# Side-chain substitutions in a minibinder against a DUF4364 family protein

The site on this DUF4364 family protein from Bacillota poses a problem of mixed chemistry. Aromatic and aliphatic side chains on its helices and strands lie beside glutamates, lysines and loops with exposed backbone. A binder has to cover the nonpolar surface while leaving the polar groups either water or a suitable partner.

Target sequence: MIGSSNSSDSERVCADSQETLTISSKGISVLLELVQCTYLPVSRFIMSSSIEKEAKFVSLAPVYIDALDNSMETVKEIGIILKELEKKRLITLDYDIPLQDYDYKQHTNSVIFAYFTESVNEGKRNPSFLCDTANIELGSMALTELGERVSCRLGKIAAC

The starting design is a helical minibinder of 92 residues: MSPFVKTPKDYEKFRKNLLKNVYKDIKQEHIDELRELFEKYEGRKPTKEELEDLLIEFHTVLYFAVEDETPEKTIEEFRKVHEFHKKVRDKQ

The predicted pose of the binder on its target:
């Protein structure tokens, strides 16, 4: 389960002959799921202005939600893991390339997105047009070539 | 349909509960800084509702941040947005 690992369950993985990586159990779970599924959904929550189209905040990113009632704590934990994997060049996060065969209901109908939307609606007012509009950008994550190699090594360790 | 708001009374309840969290999570020094930000760019003191709207927006950005968001970074982004809005407004 992606959200059930703790930080003491980390693996050191040789990325190539000159580099090793330390990846948490949660990070390993994400990588192995990507091996199975090729792609996984990801999104980000955006606060924008109805008047000033250049005024926007990326509020929560990356977002991965696998149950409508995932808590803020769970979503933030996964988000940190995904950000670390991206920083280590093991995955890509593309917020403008949505999966065609995935309807994103776990994200758009989530309790967390509903709370975000209502919170944004409560903060808006005229004339201080900070961001008054809640949006969600639907995207995808995938393994990089390095991520595929690291995941292959991790799969061999798990099978042993 | 939102699990939080279905009726006008639900909106009042949601806002009241949200403000409780806002005042619990935001330190007075940052409330004062946000008030000063409003006064600088609007040229007047905010009403209570206007300040609460700003605090809710500030809290929303900070609460939904994944990592490395601090009150100081968020206030700076708010300053940039206010400067941009004032620039657009002044050109009208």
């Amino acid at each position: 389960m992606i959200g059930s690992s703790n930080s003491s369950d980390s693996e050191r993985v040789c990325a190539d002959s000159q580099e090793t990586l330390t990846i948490s159990s949660k990070g390993i779970s994400v990588l192995l799921e990507l091996v199975q599924c090729t792609y996984l959904p990801v999104s980000r929550f955006i606060m924008s202005s109805s008047i000033e189209k250049e005024a926007k905040f990326v509020s929560l990113a990356p977002v991965y939600i696998d149950a409508l009632d995932n808590s803020m704590e769970t979503v933030k934990e996964i988000g940190i893991i995904l950000k670390e994997l991206e920083k280590k060049r093991l995955i890509t996060l593309d917020y403008d390339i949505p999966l065609q065969d995935y309807d994103y209901k776990q994200h758009t109908n989530s309790v967390i997105f509903a709370y975000f939307t209502e919170s944004v609606n409560e903060g808006k007012r005229n004339p201080s047009f900070l961001c008054d509009t809640a949006n969600i950008e639907l995207g995808s994550m995938a393994l990089t070539e390095l991520g595929e190699r690291v995941s292959c090594r991790l799969g061999k360790i798990a099978a042993c | 349909m939102s699990p939080f708001v279905k009726t006008p009374k639900d909106y009042e309840k949601f806002r009241k509960n949200l403000l409780k969290n806002v005042y619990k999570d935001i330190k007075q020094e940052h409330i004062d800084e946000l008030r000063e930000l409003f006064e600088k760019y609007e040229g007047r003191k905010p009403t209570k509702e206007e300040l609460e709207d700003l605090l809710i927006e500030f809290h929303t950005v900070l609460y939904f941040a994944v990592e490395d968001e601090t009150p100081e970074k968020t206030i700076e982004e708010f300053r940039k947005v206010h400067e941009f809005h004032k620039k657009v407004r002044d050109k009208q």

All structures and binding outcomes described here are computed, and none is measured. Each step makes its substitutions on the running best and is compared with it.

## Step 1: F4H/E77M

Binder Phe4, in the N-terminal loop, rests against target Val111, Ala114 and Tyr115, while binder Glu77 in helix 4 touches target Phe57. The predicted effect of the pair is negative, and it is dropped. Met77 still touches Phe57, but His4 finds no lasting contact. Lost nonpolar packing at position 4 is the likely cause, though this step does not separate the two substitutions.

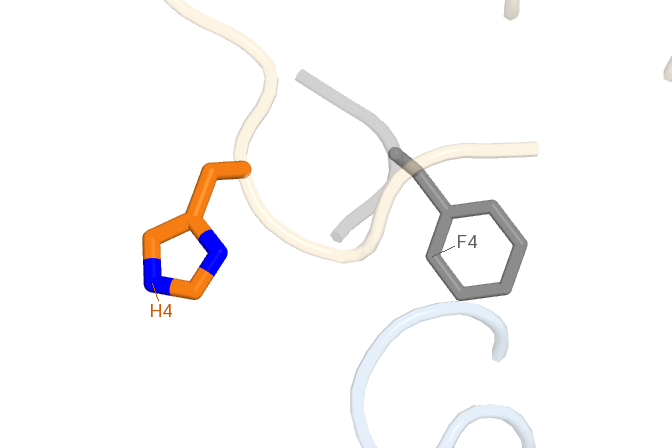
F4H, with the old binder laid onto the new pose, shows the old side chain in gray and the new in orange, while target residues, blue in close-ups, are too distant to be drawn. Here and below, any dashes link polar atoms that lie close in one sampled model; the text goes by what most predictions agree on, which may be fewer bonds.

## Step 2: L54A/V81L

Binder Leu54 in helix 3 has no consistent target contact, and binder Val81 in helix 4 lies against target Phe57 and Leu130. Predicted binding is essentially unchanged, so the starting design remains the running best. Leu81 keeps both partners and also reaches target Ala55. Both substitutions may be tolerated, or their effects may cancel.

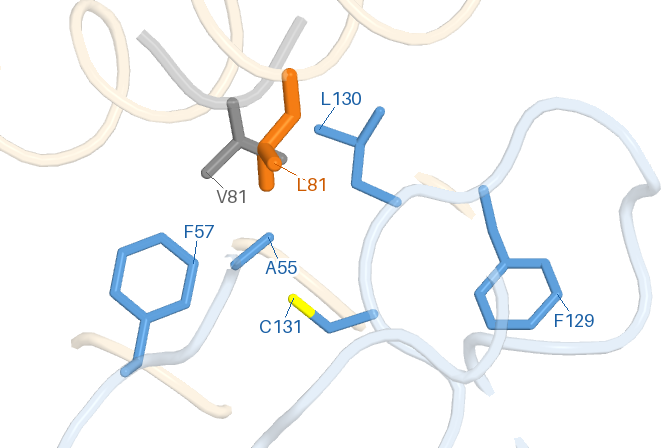
V81L is shown with target Ala55, Phe57, Phe129, Leu130 and Cys131.

## Step 3: F4A

This substitution removes the ring that binder Phe4 lays against target Val111, Ala114 and Tyr115. It is predicted to impair binding and is not kept. Like histidine, alanine makes no stable contact here, which suggests that this patch of target helix needs a side chain that is both sizeable and nonpolar.

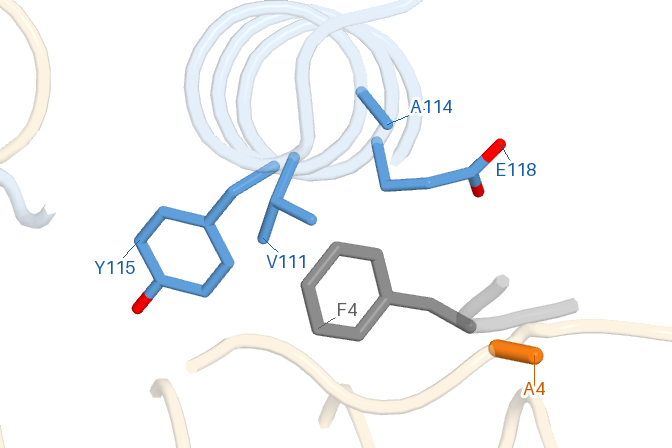
F4A is shown beside target Val111, Ala114, Tyr115 and Glu118.

## Step 4: F14N

Binder Phe14 in helix 1 lies along target Tyr115, Glu118, Ser119 and Glu122. The asparagine variant comes out far behind in the prediction and is set aside. It has no reliable modelled position on the target, so its contacts cannot be read. A small polar amide probably cannot replace a ring that covers successive turns of the target helix.

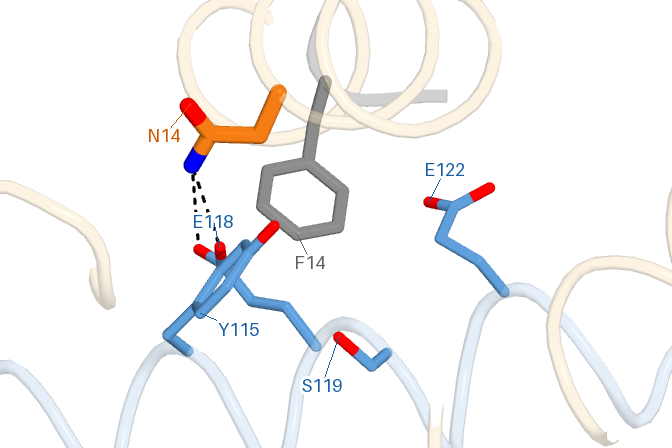
F14N is shown with target Tyr115, Glu118, Ser119 and Glu122.

## Step 5: E67W

Binder Glu67, in the loop after helix 3, only grazes target Lys83. Tryptophan here is expected to reduce affinity, so glutamate stays. Trp67 does lie against target Ile80 and Lys83, and that added contact does not explain the result. Losing a negative charge near the lysine, or fitting a bulky ring into the loop, may cost more than the packing returns.

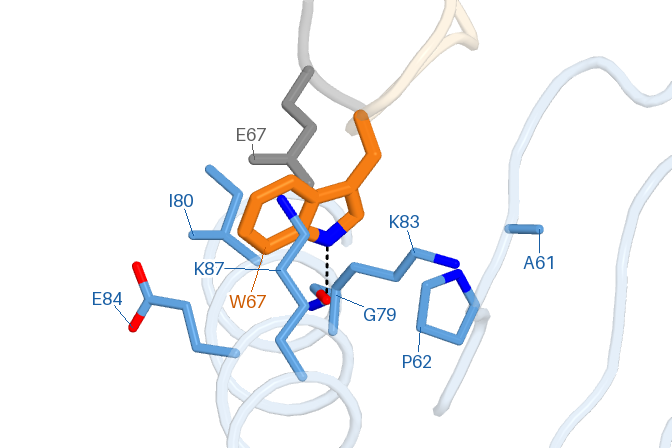
E67W is shown among target residues including Ala61, Pro62, Ile80 and Lys83.

## Step 6: L62R

Binder Leu62 in helix 3 has marginal contact with target Lys76. With arginine, the design is predicted to bind more weakly and is not carried forward. Arg62 is just as peripheral, while elsewhere binder Arg15 gains contact with target Arg125, and binder Glu50 and Asp53 with target Asn126. A positive charge near Lys76, or poorer packing within the binder, may outweigh these additions.

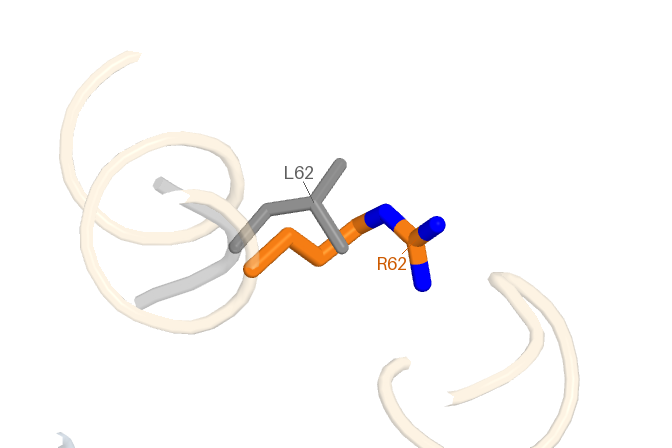
L62R is shown with no target residue near enough to be drawn.

## Step 7: F78W

Binder Phe78 in helix 4 meets Phe57 on a target strand. The tryptophan variant comes out behind in the prediction, leaving the running best as it is. Trp78 holds no steady contact with the target, although binder Tyr11 gains a hydrogen bond to target Arg125. The larger indole probably does not fit where the phenyl ring sits.

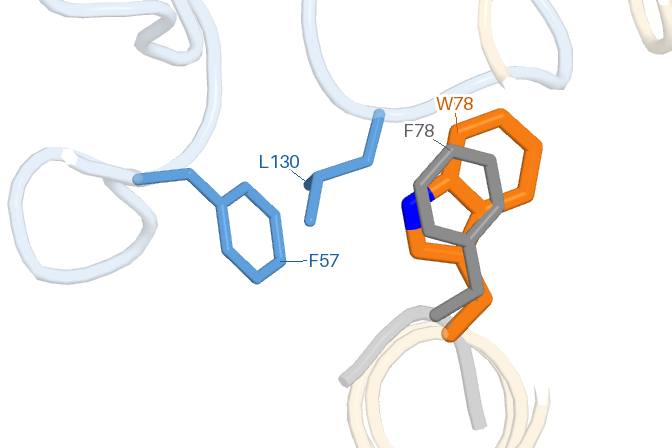
F78W is shown with target Phe57 and Leu130.

## Step 8: F4W/D53E

Binder Phe4 covers target Val111, Ala114 and Tyr115, while binder Asp53 in helix 3 touches target Gly123 and forms a salt bridge with target Arg125. The predicted effect is strongly negative, and neither substitution is kept. No dependable bound arrangement emerges. Each change enlarges a side chain while preserving its character, so a mismatch of shape is plausible at either position or both.

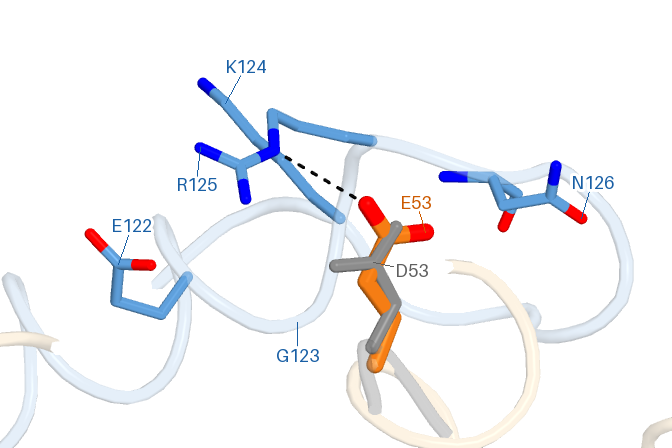
D53E is shown beside the target stretch from Glu122 to Asn126.

## Step 9: P3M/I56K

Binder Pro3 touches target Ala114, and binder Ile56 in helix 3 sits against target Glu122 and Gly123. Together the substitutions are expected to reduce affinity sharply, and both are dropped. The modelled complex is too uncertain to assign contacts. Lysine might seem a match for Glu122, but burying its charge against the target helix could be costly. Losing the rigid proline may also contribute.

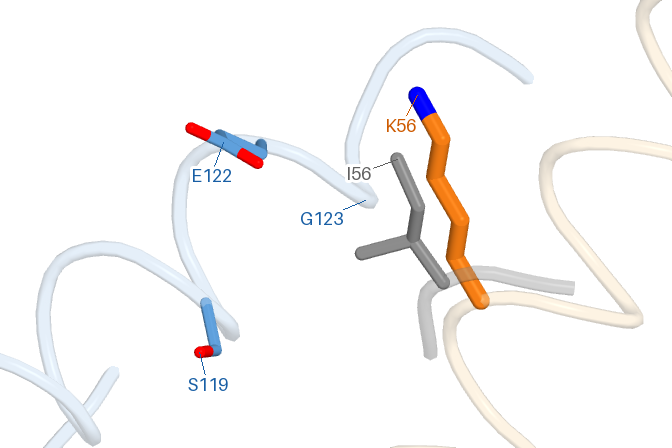
I56K is shown with target Ser119, Glu122 and Gly123.

## Step 10: R44L

Binder Arg44, in the loop before helix 3, just brushes target Pro127. Leucine is predicted to impair binding severely, so arginine stays. The variant cannot be placed on the target with confidence, and so faint an original contact does not explain the loss. Arg44 may instead support the binder's own loop structure or charge balance.

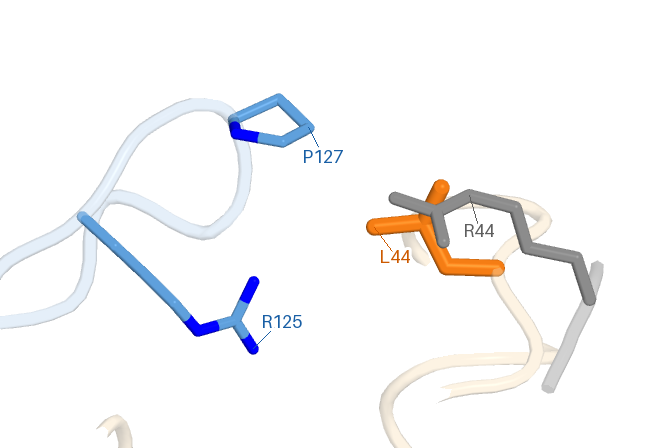
R44L is shown near target Arg125 and Pro127, with the variant laid onto the earlier design's pose.

## Step 11: I56L/F78Y

Binder Ile56 contacts target Glu122 and Gly123, and binder Phe78 contacts target Phe57. This variant is predicted to bind more weakly and is set aside. Both positions change partners, Leu56 to target Phe129 and Tyr78 to target Leu130. Binder Asp53 also reaches Phe129 and binder Asp68 pairs with target Lys83, but binder Phe14 and Leu18 lose target Glu122. These conservative changes appear to shift how the binder sits, though neither can be singled out.

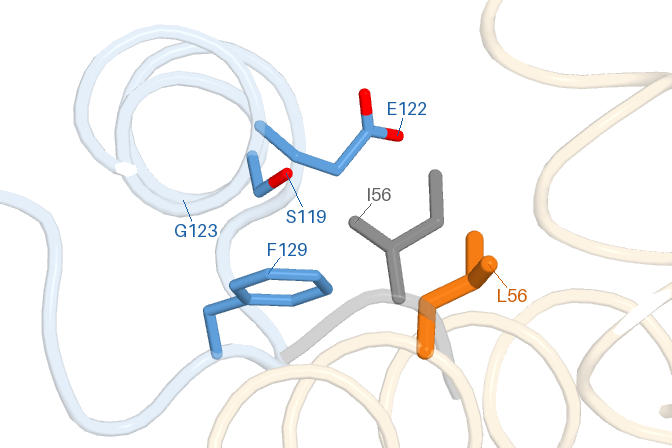
I56L is shown with target Ser119, Glu122, Gly123 and Phe129.

## Step 12: P3N

Binder Pro3 rests on target Ala114 from the N-terminal loop. Asparagine has a negative predicted effect, and the starting design is still the running best. Asn3 makes no persistent contact, binder Phe4 loses Ala114, and binder Phe14 and Leu18 lose target Glu122. Proline probably holds the loop in a shape that helps seat both Phe4 and helix 1.

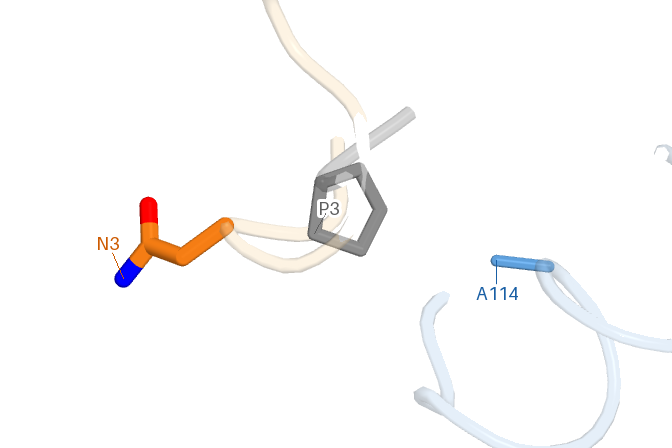
P3N is shown beside target Ala114.

## Step 13: V66L

Binder Val66, in the loop after helix 3, sits among target Leu60, Ala61, Gly79 and Ile80. Leucine is predicted to improve binding, and this variant becomes the running best. Leu66 gives up Ala61, keeps the other partners and reaches target Lys76 and Lys83, while binder Glu67 gains contact with Ile80. The longer side chain likely fills the space along this target helix better, where the lysines offer nonpolar methylene groups.

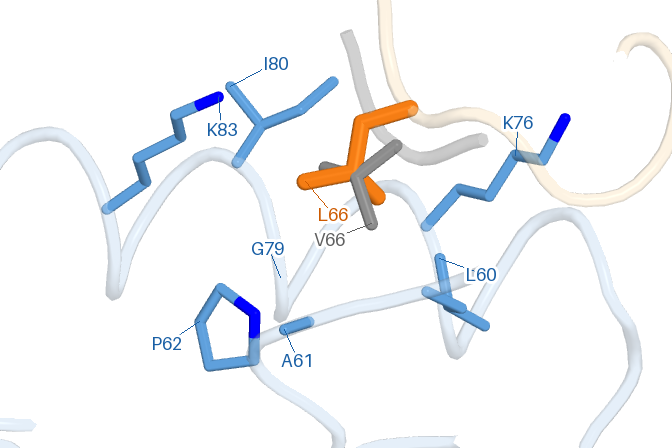
V66L is shown among target residues including Leu60, Lys76, Gly79, Ile80 and Lys83.

## Step 14: H82F

In the running best, which now carries V66L, binder His82 in helix 4 touches target Leu130. Phenylalanine comes out far ahead in the prediction and is carried forward. Phe82 has the same partner, and a nonpolar ring probably suits that leucine better than a polar imidazole does.

Changes elsewhere may contribute. Binder Glu12 forms a salt bridge with target Arg125, binder Asp53 hydrogen-bonds to that arginine's backbone, and binder Glu50 meets target Ser128, although binder Glu67 loses target Ile80.

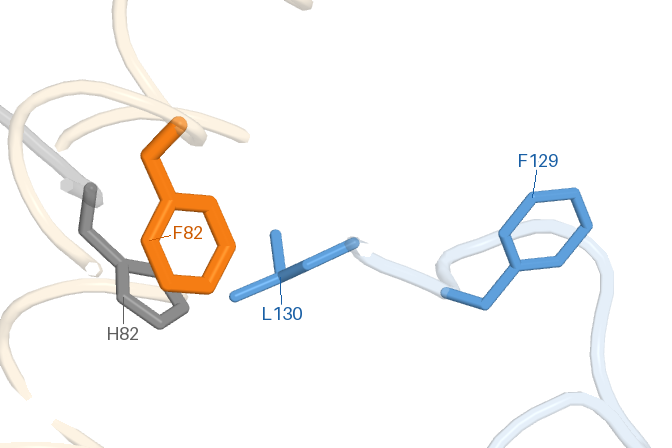
H82F is shown with target Phe129 and Leu130.

## Step 15: Y11R/H85R

Binder Tyr11 in helix 1 only skims target Glu118, Glu122 and Arg125, while binder His85 in helix 4 lies against target Leu130. The pair is expected to enhance affinity and joins the running best. Arg11 forms salt bridges with Glu118 and Glu122. Arg85 pairs with target Glu52 and hydrogen-bonds to the backbone of target Ser128 and Phe129, while binder Val81 loses Leu130. Long, positively charged side chains appear to suit these acidic patches, but the share due to each arginine is unknown.

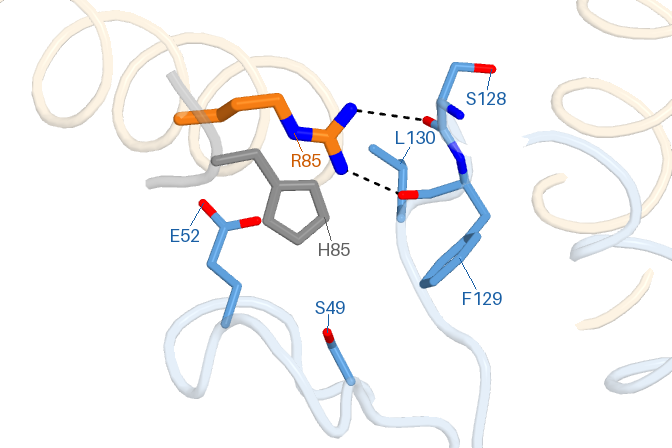
H85R is shown with target Ser49, Glu52, Ser128, Phe129 and Leu130.

## The final design: Y11R/V66L/H82F/H85R

The best design of the series is predicted to bind much more tightly than the start, and its interface is modelled with confidence.

Final sequence: MSPFVKTPKDREKFRKNLLKNVYKDIKQEHIDELRELFEKYEGRKPTKEELEDLLIEFHTVLYFALEDETPEKTIEEFRKVFEFRKKVRDKQ

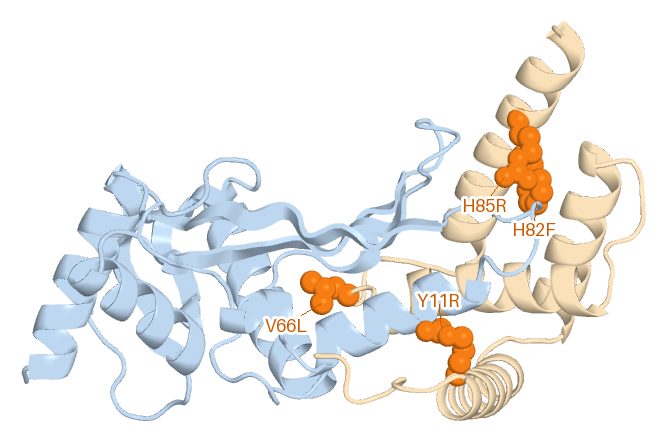
The whole final complex is shown with the target in pale blue, the binder in pale orange and the side chains that differ from the start as orange spheres.

## What this target wants from a binder

The predictions favor nonpolar side chains of well-matched size. Binder Phe4 and Phe14 cover the target helix around Tyr115, probably helped by binder Pro3. Leucine at binder position 66 fits between target Leu60 and Ile80, and phenylalanines at binder positions 78 and 82 cover target Phe57 and Leu130. Binder helix 3 supplies Ile56 against target Gly123, along with Tyr63 and Phe64 against target Met72 and Tyr115, though those two aromatics are never varied.

Around this packing, the predictions favor complementary charges. The binder's arginines at 11 and 85, tested only together, face target Glu118, Glu122 and Glu52, while binder Glu12 and Asp53 engage the target loop at Arg125.

The predictions disfavor small or polar replacements for binder Phe4 and Phe14, asparagine at position 3, tryptophan at 67 or 78, arginine at 62 and leucine at 44. The pairs that alter binder Asp53 or Ile56 also fall behind. Added contacts alone do not ensure better predicted binding, and a residue that hardly meets the target can still be costly to replace.